User: A phenylalanine on one helix of the target, a response regulatory domain-containing protein from Alphaproteobacteria, sits surrounded by side chains of a 66-residue minibinder.

The target is: MTSSESPDLSNEDAPKAGPTPIADPLIGARVLIVEDDPFIALALEETLLDFGMLIVGVGRSISQAKILAQNAIFDIAVLDVNLGHETIDSVADLVADRNLPFVFTTGHGRAGLPEAHRDRAIVEKPFYVEEILRTLREELIKVS

The starting binder is: SIFERIREFIREKLPGRMPEEDIDKVLEALDEIEEEVGDDDDDESFREFFQKIMFKVSEKYKELFW

Predicted starting complex, target first:
């Protein structure tokens, strides 16, 4: 057993490997979806799967979403502000406490966002495929 | 047609996620949406159109049950 074989003297190593064929941060990323509308959830699931994400769960109520936010292993969450008459605040707090990124989907801009999370990324409903993908990519890149 | 692709997708994906009687109502809503929107889909990808139609189904479903 030698203990002297890793001379880590430089501040940064610069990799000189050739180009990586896949650089999309969505591919392989694990997403938690919180959405109670089954049609919007289906559209989200199919879009995100089609672009290489892994769906770890879909919470359709605050109680389901809290269980998933606490226990699932994910890289990013999509949180619907308009989850019936329940507020998304506690779920957003749980995800933030784990230092994981998330985006809100909303029907009326930032007005419905939890106060503690008013500066988070949003996607307005109805949203286009390109819009949700771009927003998720941006958030994943920020934390990489 | 693009609506036939959407119907196939609905029939494949929704069983087990909701009762069959609700799936029948979804298919009826798709018929109404097809009449409102028309068959022309040359300028959109299937994924974009599917997502747009799912938002329209959501609206009709809420009108019927809320």
């Amino acid at each position: 057993m030698t203990s002297s074989e890793s001379p880590d003297l430089s501040n940064e190593d610069a990799p000189k490997a050739g180009p990586t064929p896949i650089a999309d941060p969505l591919i392989g990323a694990r997403v938690l979806i919180v959405e109670d509308d089954p049609f919007i959830a289906l559209a989200l699931e199919e879009t995100l799967l089609d672009f290489g994400m892994l769906i770890v769960g879909v919470g359709r109520s605050i109680s389901q979403a809290k269980i998933l936010a606490q226990n699932a292993i994910f890289d990013i969450a999509v949180l619907d502000v308009n989850l019936g008459h329940e507020t998304i605040d506690s779920v957003a707090d749980l995800v933030a406490d784990r230092n994981l990124p998330f985006v809100f989907t909303t029907g009326h801009g930032r007005a419905g966002l939890p106060e503690a999370h008013r500066d988070r990324a949003i996607v307005e409903k109805p949203f286009y495929v390109e819009e949700i993908l771009r927003t998720l990519r941006e958030e994943l890149i920020k934390v990489s | 047609s693009i609506f036939e692709r959407i119907r196939e997708f609905i029939r494949e994906k929704l069983p087990g996620r909701m009762p069959e009687e609700d799936i029948d109502k979804v298919l009826e809503a798709l018929d109404e949406i097809e009449e409102e929107v028309g068959d022309d889909d040359d300028d959109e990808s299937f994924r974009e159109f599917f997502q747009k139609i799912m938002f329209k189904v959501s609206e009709k479903y809420k009108e019927l049950f809320w």

How does the binder sit?

Model: Its first and third helices make most of the contacts, with residues from all three gathering around that phenylalanine, target Phe39. Every structure and binding effect here is computed, not measured. Each trial alters the incumbent, the best binder so far.

User: What does Asp43 to Glu do to the strength of the complex?

Model: It is predicted to strengthen it, and the variant becomes the incumbent. Neither side chain at this binder loop position steadily touches the target, so the contacts leave the gain unexplained.

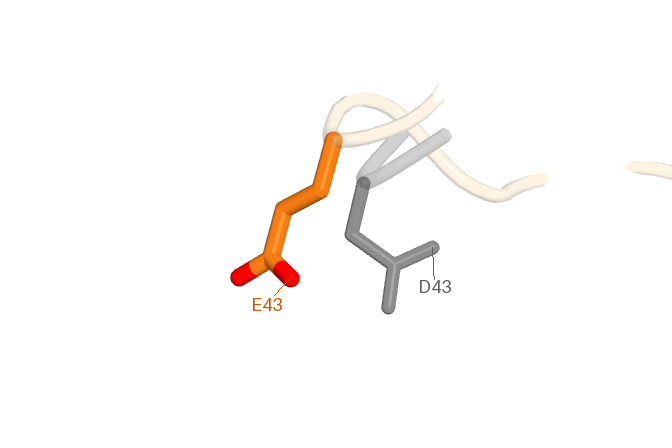
Asp43 to Glu, with the old side chain gray and the new orange; target residues, blue in close-ups, are too distant to appear. Dashes in these pictures mark polar contacts in a single prediction; a bond that most other predictions lack is treated as absent in the text.

User: What do Ile2 to Phe, Phe9 to Ile and Arg17 to Tyr, all in helix 1, do to affinity?

Model: They raise predicted affinity, and all carry forward. Binder Arg17 formed a salt bridge with target Glu45 but lay near the like-charged target Arg60. Tyrosine hydrogen-bonds to both, reaching Arg60 through a backbone bond, and rests against target Pro38, Ala41 and Leu42. Binder position 9 shifts from target Glu46 to Leu42, while position 2 makes no lasting contact. The ring's broad fit plausibly helps, though no substitution is isolated.

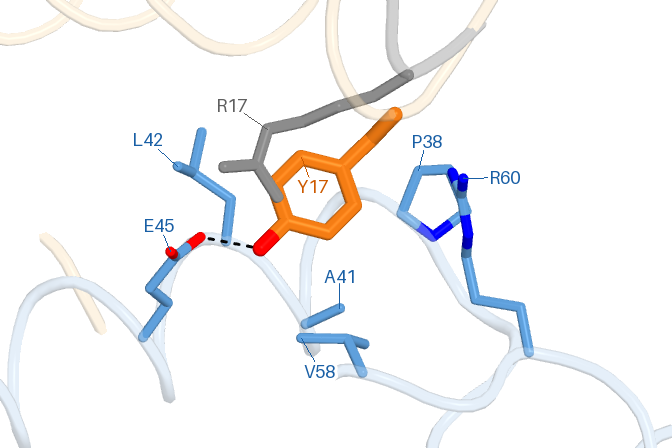
Arg17 to Tyr beside target Pro38, Ala41, Leu42, Glu45 and Arg60.

User: Would a variant with Gly16 to Asn, Arg47 to Gly and Phe55 to Ala bind better or worse?

Model: Far worse, by prediction, so the incumbent stays. In binder helix 3, Gly47 gives up the salt bridge to target Asp50, and Ala55 only grazes a patch that phenylalanine covered: target Ile40, Lys125, Pro126 and Phe127. Binder position 16 had little contact to lose. Either truncation could be responsible.

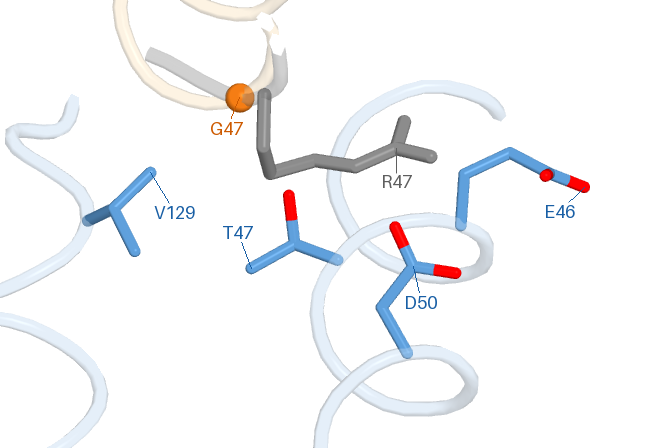
Arg47 to Gly near target Glu46, Thr47, Asp50 and Val129.

User: What is the expected outcome of Arg47 to Tyr, Phe50 to Val and Tyr61 to Arg?

Model: Binding is likely much impaired, and none is kept. These helix 3 residues previously met target Asp50, Leu42 and Phe39, respectively, among others. The variant cannot be placed reliably on the target, so its new contacts are unknown.

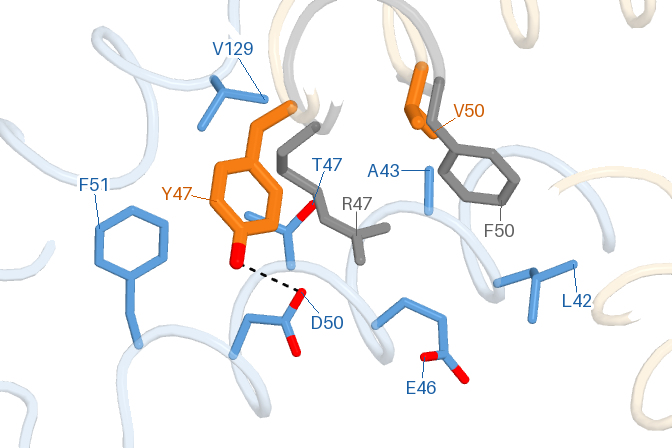
Arg47 to Tyr and Phe50 to Val, with target Leu42, Ala43, Glu46 and Asp50.

User: Do Gln51 to Trp, Val57 to Ile and Ser58 to Phe make a stronger binder or a weaker one?

Model: A much weaker one in the model, so they are dropped. Binder Trp51 touches more of the target but loses glutamine's hydrogen bond to target Thr47. Binder Phe58 forfeits serine's bond to target Asp37, while binder Ile57 still meets target Phe39. The large rings may crowd the interface.

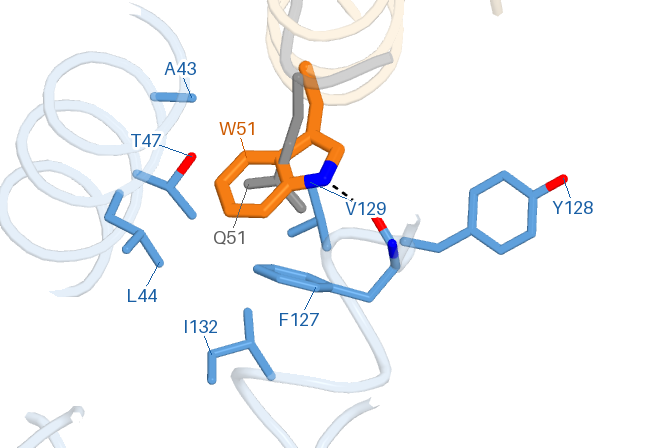
Gln51 to Trp among target Ala43, Leu44, Thr47, Phe127 and Val129.

User: How do Lys13 to Tyr, Tyr17 to His and Ser58 to Thr affect binding strength?

Model: Computed strength falls sharply, and the incumbent stands. Binder Tyr13 loses the salt bridge to target Glu46, His17 merely brushes target Arg60, and Thr58 no longer hydrogen-bonds to target Asp37. Polar contacts vanish at all three positions, so the blame cannot be divided.

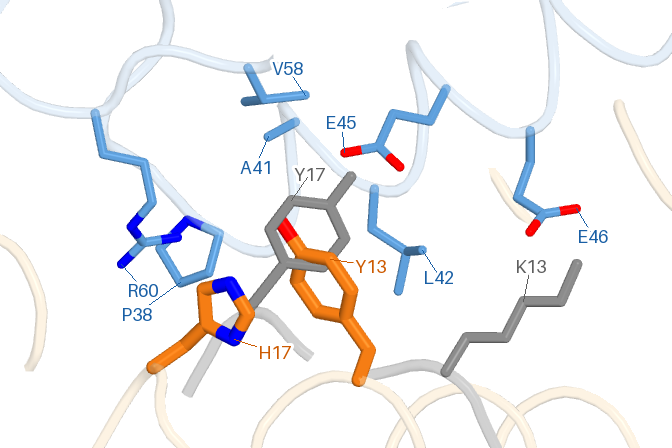
Tyr17 to His and Lys13 to Tyr near target Leu42, Glu45, Glu46 and Arg60.

User: What do Tyr17 to Arg, Arg47 to Glu and Tyr61 to Phe do to the complex?

Model: They weaken it in the prediction and are discarded. Binder Arg17 regains its salt bridge to target Glu45 but lacks the ring's packing. Binder Glu47 puts a negative charge beside target Asp50, replacing attraction with probable repulsion. Binder Phe61 keeps its contact with target Phe39.

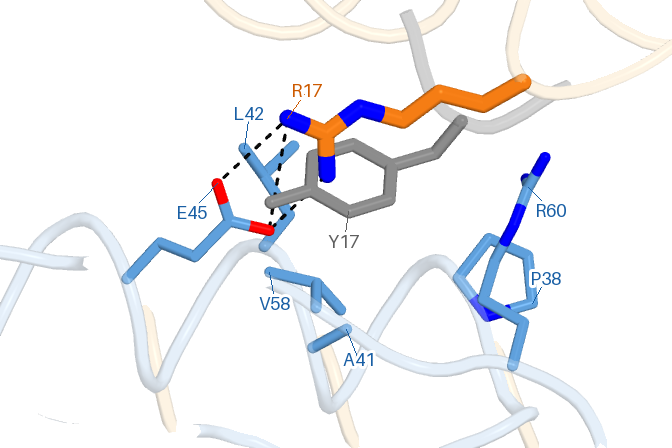
Tyr17 to Arg beside target Pro38, Leu42, Glu45 and Arg60.

User: What happens to affinity with Val26 to Ala, Gln51 to Val and Met54 to Leu?

Model: Predicted affinity rises, making this the incumbent. Binder Val51 gives up hydrogen bonds to target Thr47 and the Phe127 backbone but stays against target Phe127 and Val129. Binder Leu54 adds target Leu42 to its contacts, and Ala26, in helix 2, still touches target Phe39. Binder Glu48 also gains a hydrogen bond to the target Glu130 backbone. Compact nonpolar side chains may seat helix 3 better.

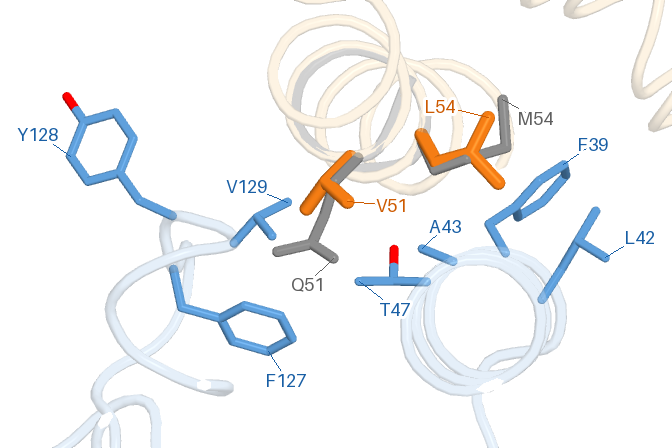
Gln51 to Val and Met54 to Leu against target Phe39, Leu42, Phe127 and Val129.

User: Would Val57 to Ala bind better or worse than the incumbent?

Model: Neither; it is modelled as about the same, so valine stays. Both side chains reach target Phe39 from helix 3, suggesting that a methyl group suffices here.

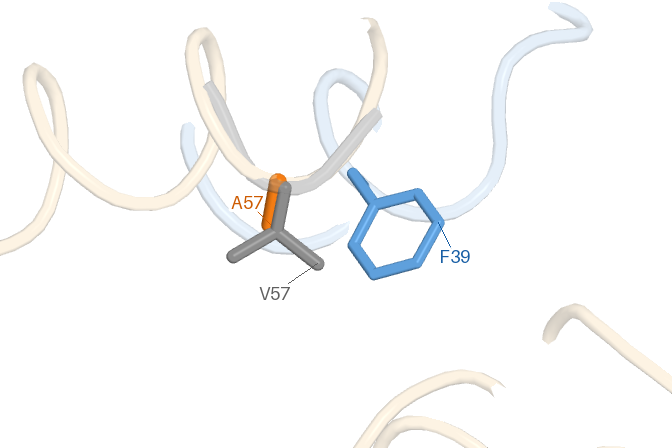
Val57 to Ala next to target Phe39.

User: What is expected of Leu54 to Met?

Model: Binding is likely comparable, and leucine remains. Methionine loses target Leu42 but keeps target Phe39 and Ala43. Since this reversal changes little, the earlier gain probably owes more to binder position 26 or 51.

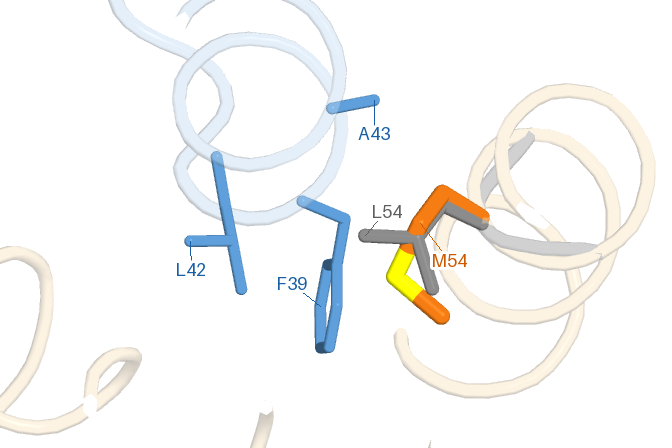
Leu54 to Met beside target Phe39, Leu42 and Ala43.

User: Is the binder stronger or weaker with Tyr17 to Ile, Glu48 to Met and Val51 to Leu?

Model: Weaker, as computed, so none carries forward. Binder Ile17 touches only target Arg60 and loses tyrosine's hydrogen bonds. Binder Met48 loses glutamate's bonds to the backbone of target Val129 and Glu130, while Leu51 adds contact with target Thr47. The missing hydrogen bonds and ring packing are plausible causes.

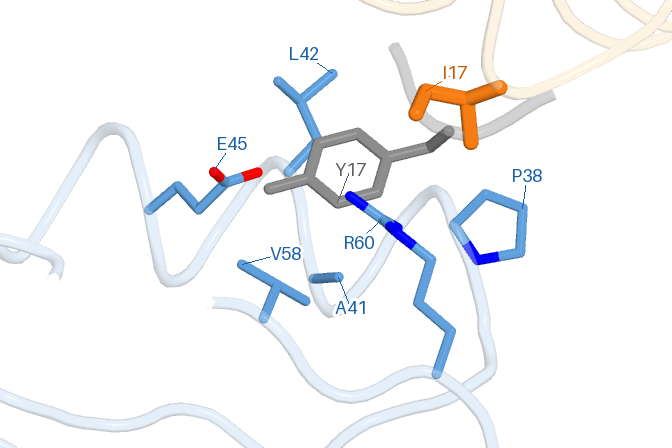
Tyr17 to Ile near target Pro38, Leu42, Glu45 and Arg60.

User: What impact do Ser45 to Asn, Phe46 to Leu and Phe55 to Ala have?

Model: Predicted binding strength drops steeply, leaving the incumbent in place. No dependable bound arrangement emerges. Of the replaced residues, only binder Phe55 steadily touched the target, which makes it the leading suspect, though binder Phe46 might support the fold.

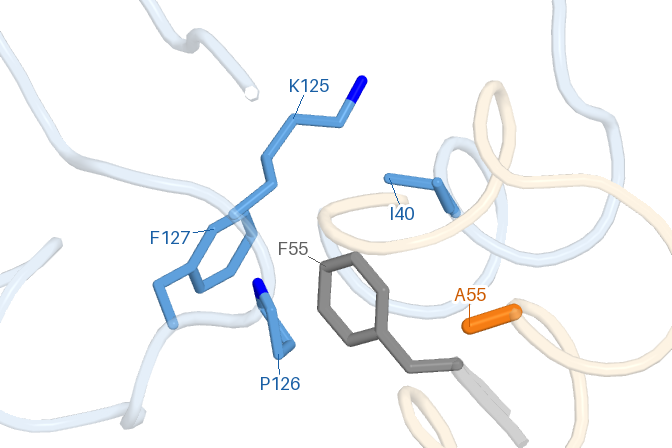
Phe55 to Ala, overlaid on the incumbent's pose, by target Ile40, Lys125, Pro126 and Phe127.

User: What does Phe50 to Asp do to the strength of the complex?

Model: It greatly weakens the modelled complex and is rejected. The ring lay against target Ala43 and Glu46; aspartate holds no steady contact, and binder Glu48 loses its bonds to the target backbone. This lone substitution suggests that the spot needs nonpolar bulk, disfavors an acid near target Glu46, or both.

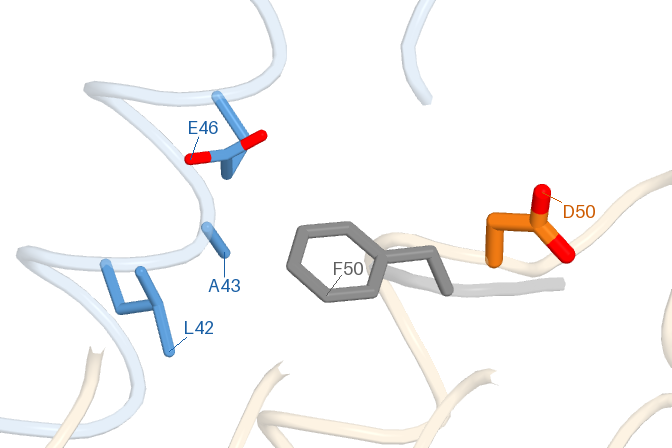
Phe50 to Asp near target Leu42, Ala43 and Glu46.

User: What do Ile9 to His, Glu48 to Trp and Phe55 to Val do to affinity?

Model: They greatly reduce expected affinity, so the incumbent stays. Binder His9 gains a hydrogen bond to target Glu46 but leaves target Leu42. Binder Trp48 lies against target Tyr128, Val129 and Glu130 without glutamate's backbone bonds. Binder Val55 reaches only target Ile40, apparently too short to cover the patch.

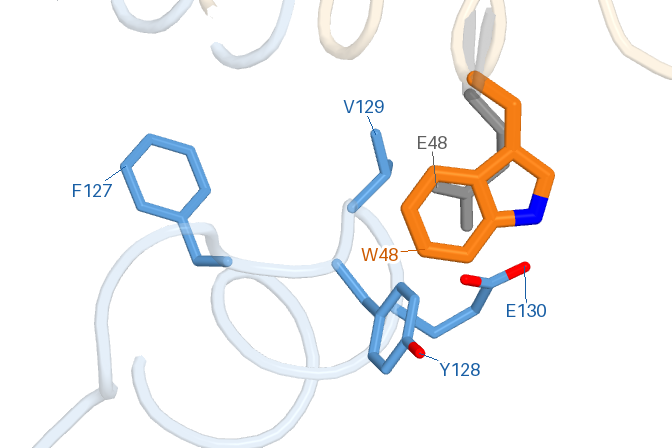
Glu48 to Trp beside target Tyr128, Val129 and Glu130.

User: Would Arg47 to Gly alone bind better or worse?

Model: About the same, by prediction, and arginine stays. In this incumbent it touches only target Phe51, and glycine just skims target Val129. That points toward Phe55 to Ala as the cause of the earlier loss involving Gly47, although arginine then still had its salt bridge.

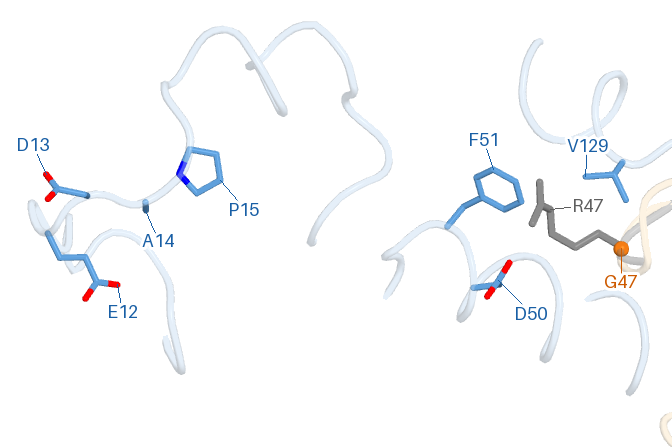
Arg47 to Gly near target Asp50, Phe51 and Val129.

User: What is the expected outcome of Phe50 to Ala, Leu54 to Val and Phe55 to Lys?

Model: Binding is likely severely impaired, and none is adopted. The model finds no trustworthy placement. The original side chains together covered target Phe39, Ile40, Ala43 and Phe127, so shrinking two and charging the third probably dismantles the nonpolar core of the interface.

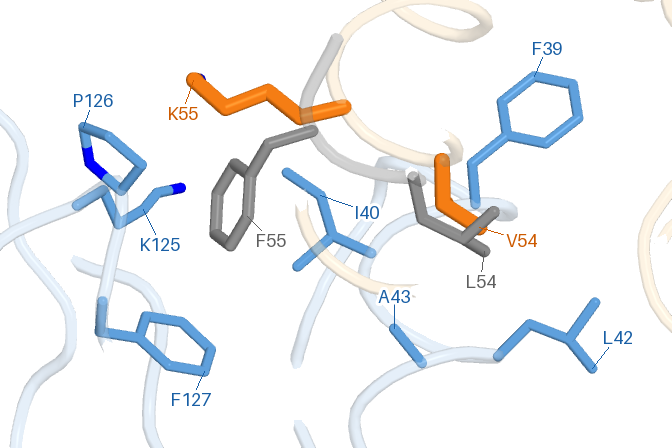
Leu54 to Val and Phe55 to Lys, with target Phe39, Ile40, Ala43 and Phe127.

User: Which design is best overall?

Model: The incumbent from the eighth trial, predicted to bind far better than the start: SFFERIREIIREKLPGYMPEEDIDKALEALDEIEEEVGDDDDEESFREFFVKILFKVSEKYKELFW

It carries Ile2 to Phe, Phe9 to Ile, Arg17 to Tyr, Val26 to Ala, Asp43 to Glu, Gln51 to Val and Met54 to Leu.

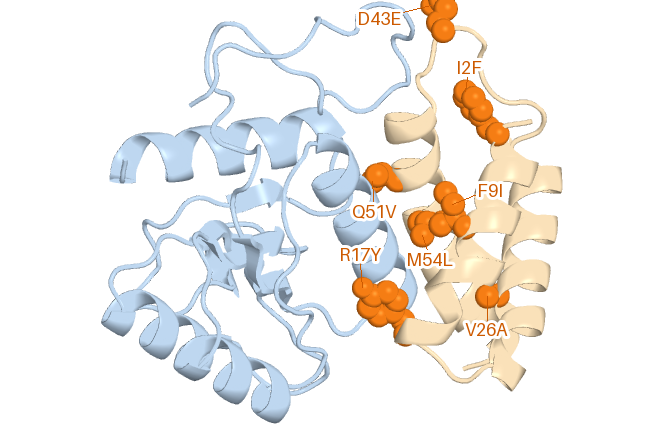
The final complex, target pale blue and binder pale orange, with side chains that differ from the start as orange spheres.

User: What does this target want from a binder?

Model: The predictions favor a nonpolar core along binder helix 3: Phe50 over target Ala43, compact Val51 against target Phe127 and Val129, leucine or methionine at 54 beside target Phe39, and Phe55 across target Ile40 and Pro126.

Around it, they favor binder Tyr17 for packing and hydrogen bonding, Lys13 paired with target Glu46, Ser58 bonded to target Asp37, and Glu48 bonded to the target backbone. Apart from binder Phe50 and Leu54, these preferences rest on grouped substitutions.

Binder position 57 tolerates alanine, and 47 tolerates glycine in the final design. The predictions argue against shrinking or charging binder Phe50 and Phe55, placing acids by target Glu46 or Asp50, and putting large rings at binder positions 51 and 58.